The surface covered by the binder, an antibody Fv, was a patch of strands and adjoining loops on a PAAR domain-containing protein from Paraburkholderia. Every structure and binding outcome here came from computation, and none from measurement. Residues are numbered sequentially along each chain.

Target: MAERAHIYEGDHTTAGGTVADGIDGTGYNGRRMGYIGAHVTCPACGTTGRIGKNGERFEQDWYGKVPALEGDFCLCACNPKPALIASLHAWAVGDGREDG

Starting design: VH: QVQLVQSGAEVKKPGASVKVSCKASGYNLTDEFLHWVRQAPGQRLEWMGWIDPEQGKTRYSQKFQDRVTITRDTSTTTAYMELSSLRSEDTAVYYCALFIYDEDGNYYGIWGQGTMVTVSS VL: DIVMTQSPDSLAVSLGERATINCKSSQSLLYSVDQKNYLAWYQQKPGQPPNLLIYWASTRASGVPDRFSGSGSGTDFTLTISSLQAEDVAVYYCHQFYGQEFTFGGGTKVEIK

This is the structural model for those sequences.
Amino acid sequence: MAERAHIYEGDHTTAGGTVADGIDGTGYNGRRMGYIGAHVTCPACGTTGRIGKNGERFEQDWYGKVPALEGDFCLCACNPKPALIASLHAWAVGDGREDG
Amino acid sequence: QVQLVQSGAEVKKPGASVKVSCKASGYNLTDEFLHWVRQAPGQRLEWMGWIDPEQGKTRYSQKFQDRVTITRDTSTTTAYMELSSLRSEDTAVYYCALFIYDEDGNYYGIWGQGTMVTVSS
Amino acid sequence: DIVMTQSPDSLAVSLGERATINCKSSQSLLYSVDQKNYLAWYQQKPGQPPNLLIYWASTRASGVPDRFSGSGSGTDFTLTISSLQAEDVAVYYCHQFYGQEFTFGGGTKVEIK
């Protein structure tokens, strides 16, 4: 599993979408961490999606939510589903292991 | 358990319109996009369009876009497909369906029972 | 539109024997972001709606017997029924969910020889 950055509120998708929710009690520079199931707006199809997993991850629940990672999906009406783009690469999951 | 229940069979004359309903139960209609697919006798399945039930946004197949209208009533958890200017080749079974891509990467196809629409003079 | 082409149109197979159905798409269904093929297989019996068998080209849907398997990648896909049972008599469709407009193959009717 390759190293992947966390997603935060305000991060975009490959289709110009924007992560619109985050985990209370977390944050970096005032932006909460995105999570699996968080809402993401999508201007390309005009719908609001939710973050879906792209692959498994080592990180477990934070306050009952699973943090989103770069490359996770916006489950909007677009096909194929847009991917999330991290704006911050200070911290990542899967660190310290060679993933194939 | 998620179920999609459709309105009953219809017989129509050429030039008329038909409106088929699809009621969802066991499912929050606002979370998923509802699709319409038809199948003429002996023919392949044809995708007609989808609706986002929360916002009412729609997308239609190019083949049907000038004749199809998909709507919903969120208070009754019901979606509707109306096809106008009917022709004999519109004789088909019309399905509503959910093609759900869940947060864990699973994919589901959930279909209504189908509504036969017969167009004859 | 992504055109889906199935072969054969019909297939007669003896009980307990292998049935093989092919599906070809006019463009690749492999999405680079997740390395998955956006291809599903449906079974449809007379008077019933389609029933999902396989998604991601090779993942069996819940409750689908092990005798059903999917394979292939990119543009070429195969559904295999390893030991045909009487209840497997149906029409089978491949279906792509990669593009903005979903499309289906023309179907393959499977019968007992």

In the starting model, the heavy chain lay against target Thr47 and Ala77 and formed salt bridges with Arg50 and Lys53. The light chain covered target Phe73 and the loop from Asn79 to Ala83. Each candidate was made from the best design so far and compared with it.

The first candidate, light-chain V33L with D34S, was predicted to be far less able to bind the target. Light-chain Val33 had rested on target Phe73 and Ala83, its backbone hydrogen-bonded to Asn54, and light-chain Asp34 had also touched Phe73. A longer leucine or shorter serine may have spoiled that fit, but the complex was too uncertain to show how.

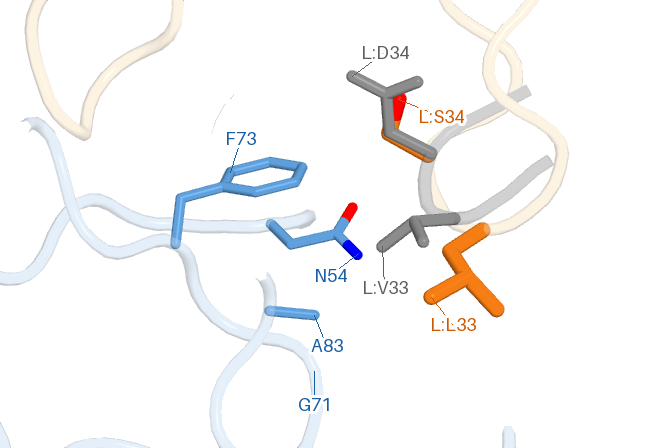
Light-chain V33L and D34S laid onto the earlier pose near target Asn54, Phe73 and Ala83, with old side chains gray, new ones orange and target residues blue. These views use one predicted model apiece and draw its polar contacts as dashes; a bond that most other predictions lack is treated as absent in the text.

In the models, light-chain Y31F with F102Y appeared to compromise binding severely. Light-chain Tyr31 had lain against target Phe73, Pro80 and Lys81 and hydrogen-bonded to the Lys81 backbone, while light-chain Phe102 met Asn79. Phenylalanine lacks tyrosine's hydrogen-bonding hydroxyl, a possible cost, though no reliable pose emerged to confirm it.

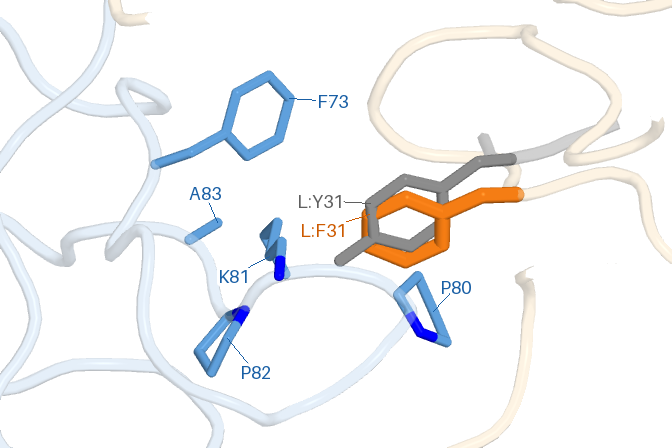
Light-chain Y31F near target Phe73, Pro80 and Lys81.

The computed outcome of light-chain V33P with Y38W was improved engagement, and both replacements were carried forward. Proline kept the backbone hydrogen bond to target Asn54 and the Phe73 contact, but left Ala83. Where light-chain Tyr38 had only grazed Phe73 and Pro80, tryptophan settled against Pro80 and Lys81. Its broader ring and a loop stiffened by proline could each have helped. Heavy-chain Asp52 lost contact with target Thr47.

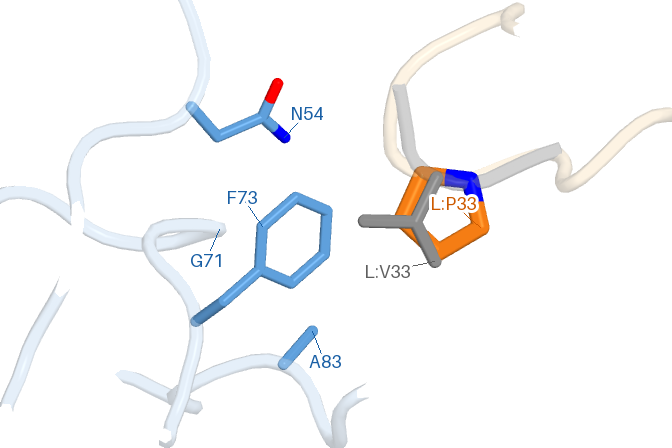
Light-chain V33P near target Asn54, Phe73 and Ala83.

With heavy-chain D104E and light-chain F102G, the complex was expected to be less stable. The longer glutamate preserved the salt bridge to target Lys53 and added packing there, whereas glycine gave up the phenylalanine's contact with Asn79. Removing the ring seemed the likelier cost. Heavy-chain Asp52 also took over from Trp50 against target Thr47.

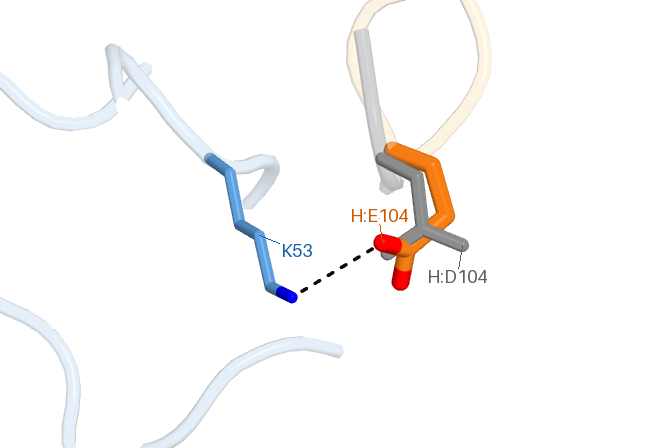
Heavy-chain D104E beside target Lys53.

All told, light-chain Y31I with F97Y was predicted to bind much more weakly. Isoleucine offered neither the ring nor the hydroxyl that light-chain Tyr31 had presented to target Phe73, Pro80 and Lys81. Light-chain Phe97 had only brushed Asn79. With no dependable model of the complex, the loss could not be assigned to either replacement.

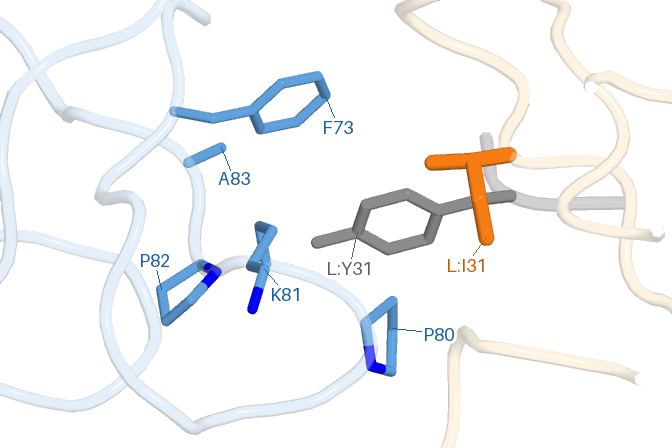
Light-chain Y31I laid onto the earlier pose near target Phe73, Pro80 and Lys81.

Compared with the best design so far, heavy-chain F33N with E103L produced tighter predicted binding, and both were kept. Leucine surrendered the glutamate's salt bridge to target Arg50 but lay against Ile36, Gly37 and Arg50, retaining the backbone hydrogen bond to Lys53. Nonpolar packing may have suited this spot, since burying a charge is costly. Asparagine merely skimmed target Ala77, where phenylalanine had covered Thr47, Cys76 and Ala77, and heavy-chain Asp52 regained Thr47.

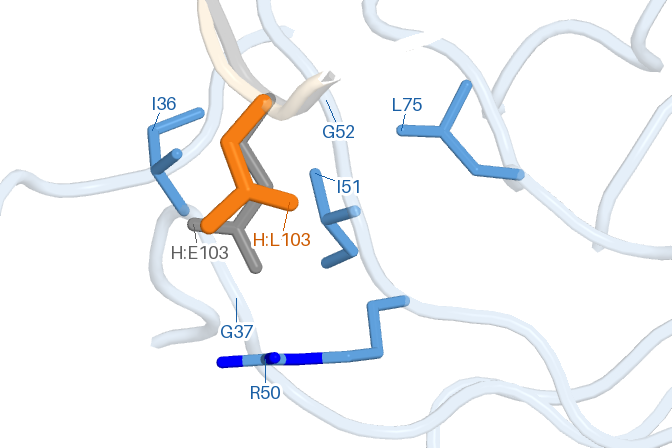
Heavy-chain E103L near target Ile36, Gly37 and Arg50.

The candidate carrying heavy-chain Y101N and light-chain F97N was predicted to be better able to bind and became the best design so far. Heavy-chain Asn101 kept the tyrosine's contacts with target Leu75 and Lys81, and light-chain Asn97 lightly touched Pro80 as well as Asn79. More changed elsewhere in the heavy chain: Glu32 formed a salt bridge with target Lys81, Asn33 hydrogen-bonded to the Ala77 backbone, and Pro53 reached Thr47. Heavy-chain Trp50, Asp52 and Leu103 let go of target Ala77, Thr47 and Ile36, respectively. Shedding two rings may have let the binder reseat.

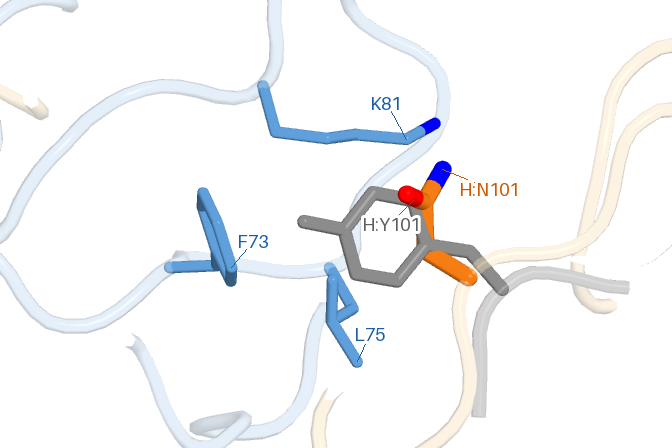
Heavy-chain Y101N near target Phe73, Leu75 and Lys81.

Heavy-chain P53T with light-chain P33E appeared, in prediction, to compromise binding badly. Threonine lost the heavy-chain proline's hold on target Thr47 and Ala77. The light-chain proline, which by now rested on target Thr14, gave way to a glutamate that touched Ala83 and bonded to Asn54 through its backbone. Both prolines may have supplied loop shape as well as packing.

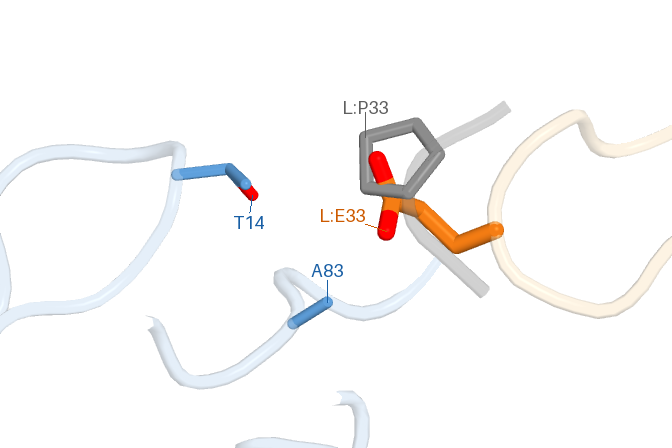
Light-chain P33E near target Thr14 and Ala83.

The modelled outcome of heavy-chain E32Q with light-chain Y98T was a large loss of engagement. Neutral glutamine could not reproduce the salt bridge to target Lys81, and threonine lacked the ring that had lain on Pro80. Either could have mattered, as the binder's placement was left unresolved.

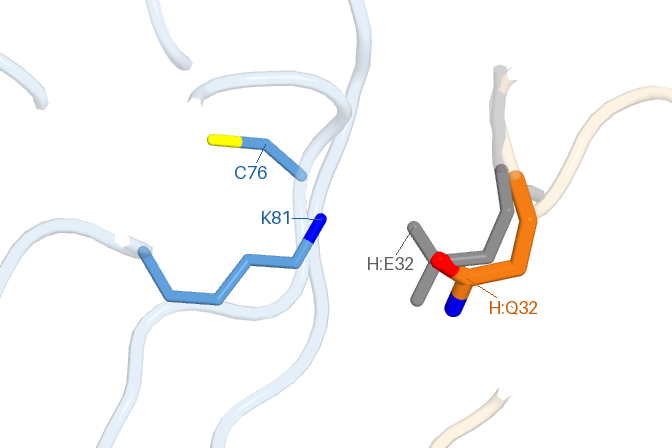
Heavy-chain E32Q laid onto the earlier pose near target Cys76 and Lys81.

Given heavy-chain L103E and light-chain W38Y, both returns to starting residues, the complex was expected to be far less stable. The pose shifted, and glutamate found no lasting partner where leucine had met target Gly37, Arg50 and Lys53. Tyrosine touched Asn79 and Pro80, in place of tryptophan's Phe73, Pro80 and Lys81. Heavy-chain Asn33, Trp50 and Asp52 gained packing on target Ala77 or Thr47, but heavy-chain Pro53 and Glu54 left Thr47 and the salt bridge to Lys81 broke. The leucine, the tryptophan or both seemed to anchor the earlier pose.

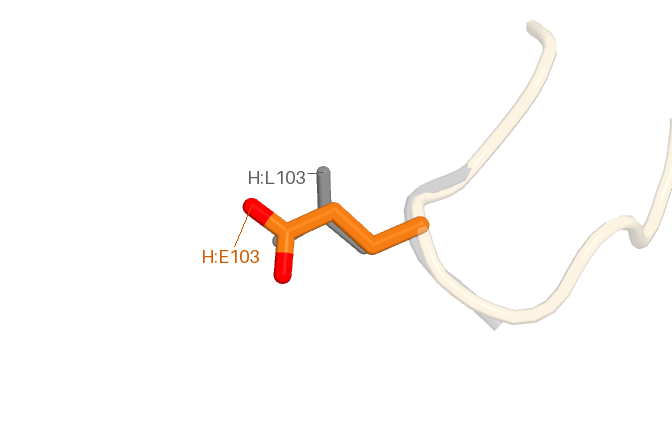
Heavy-chain L103E with the old binder laid onto the new pose, where no target residue is close enough to be drawn.

Overall, light-chain P33M with F102A was computed to bind far more weakly. Flexible methionine replaced the proline on target Thr14, and alanine removed the ring beside Asn79. Lost rigidity and lost packing were both plausible causes, but no trustworthy pose was obtained.

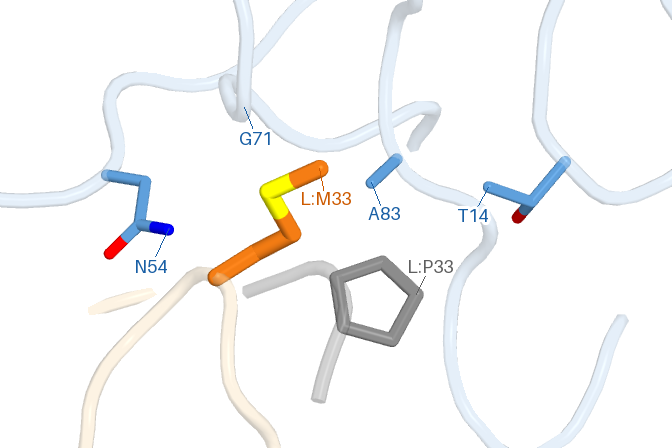
Light-chain P33M near target Thr14, Asn54 and Ala83.

Against the best design so far, heavy-chain E54V with D102S gave much looser predicted binding. Heavy-chain Glu54 had leaned on target Thr47 and hydrogen-bonded to the Thr48 backbone, which a valine side chain cannot do. Heavy-chain Asp102 had scarcely reached Leu75. The new contacts could not be established.

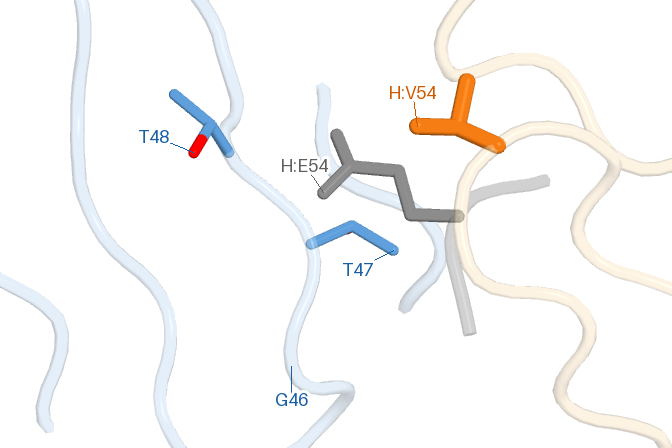
Heavy-chain E54V laid onto the earlier pose near target Gly46, Thr47 and Thr48.

Heavy-chain N33E with Q55H was modelled as leaving the binder far less able to bind. Heavy-chain Asn33 had hydrogen-bonded to the backbone of target Ala77, and heavy-chain Gln55 to that of Gly46, which it also rested against. A charged glutamate or a rigid histidine may have failed to match these amides' bonds, though the model was too uncertain to tell.

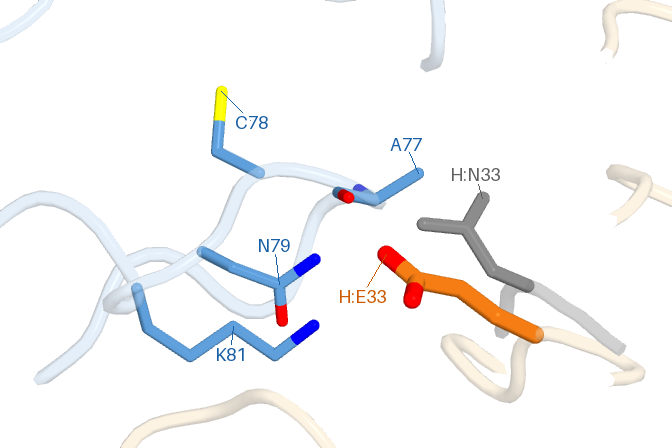
Heavy-chain N33E laid onto the earlier pose near target Ala77, Asn79 and Lys81.

By the calculations, heavy-chain D104S with light-chain Y98A appeared to weaken binding greatly, and no credible pose was found. Heavy-chain Asp104 was by then only marginally in touch with target Lys53, while light-chain Tyr98 lay on Pro80. Aromatic rings stack well on proline, so losing that ring was a plausible cause, as with threonine earlier, although neither replacement was tested alone.

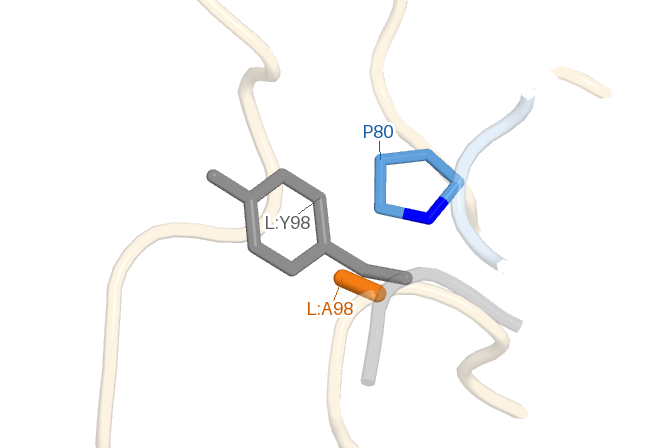
Light-chain Y98A laid onto the earlier pose beside target Pro80.

The predicted outcome of light-chain K36E with F102V was a loss of engagement. Glutamate touched target Asn54 instead of Phe73, where the lysine had lain, and valine, like glycine before it, made no persistent contact. Light-chain Asn97 gained a hydrogen bond to target Asn79, apparently too little to compensate, and heavy-chain Pro53 left Thr47.

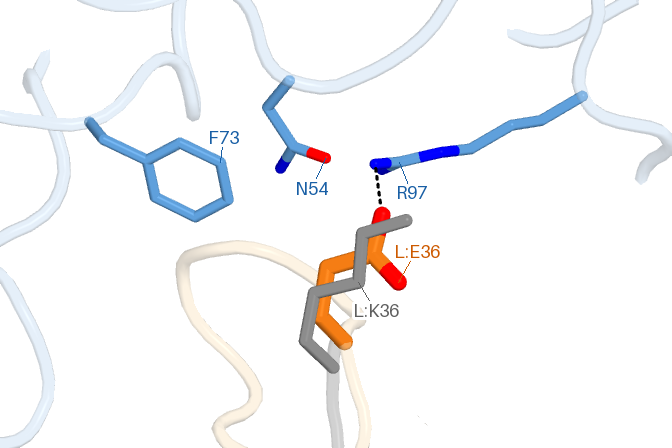
Light-chain K36E near target Asn54, Phe73 and Arg97.

The best design overall carried heavy-chain F33N, Y101N and E103L with light-chain V33P, Y38W and F97N. It was predicted to bind far better than the starting design, and its interface was modelled with confidence.

Final design: VH: QVQLVQSGAEVKKPGASVKVSCKASGYNLTDENLHWVRQAPGQRLEWMGWIDPEQGKTRYSQKFQDRVTITRDTSTTTAYMELSSLRSEDTAVYYCALFINDLDGNYYGIWGQGTMVTVSS VL: DIVMTQSPDSLAVSLGERATINCKSSQSLLYSPDQKNWLAWYQQKPGQPPNLLIYWASTRASGVPDRFSGSGSGTDFTLTISSLQAEDVAVYYCHQNYGQEFTFGGGTKVEIK

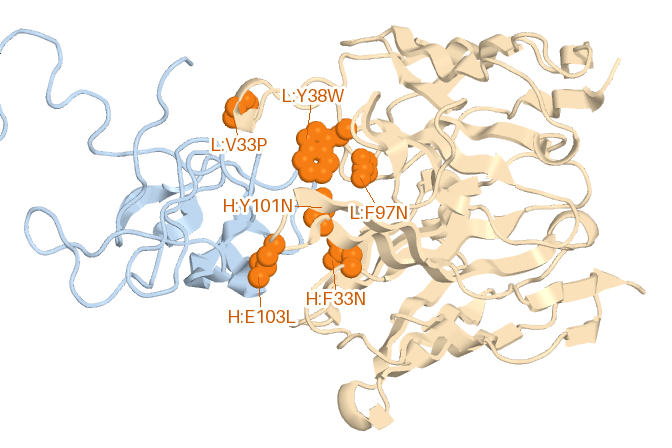
The whole final complex, with the target pale blue, the binder pale orange and side chains that differ from the start as orange spheres.

Because the replacements came in pairs, preferences at single positions remained inferences. The predictions favored light-chain aromatics around the target's Asn79 to Lys81 loop: Tyr31, Trp38 and Tyr98 on Pro80, and Phe102 on Asn79. Target Phe73 was covered by light-chain Asp34, Lys36, Trp38 and Trp56, and Thr14 by light-chain Pro33 and a hydrogen bond from Tyr31.

In the heavy chain, the models favored acidic Glu32 opposite target Lys81, compact Asn101 by Leu75, nonpolar Leu103 against Gly37 and Arg50, and Pro53 on Thr47 and Ala77. Polar heavy-chain Asn33, Glu54 and Gln55 bonded to the target backbone at Ala77, Thr48 and Gly46, respectively. The predictions argued against altering the light-chain aromatics at 31, 38, 98 and 102, replacing either interface proline, removing those polar partners, or returning a charge to heavy-chain position 103.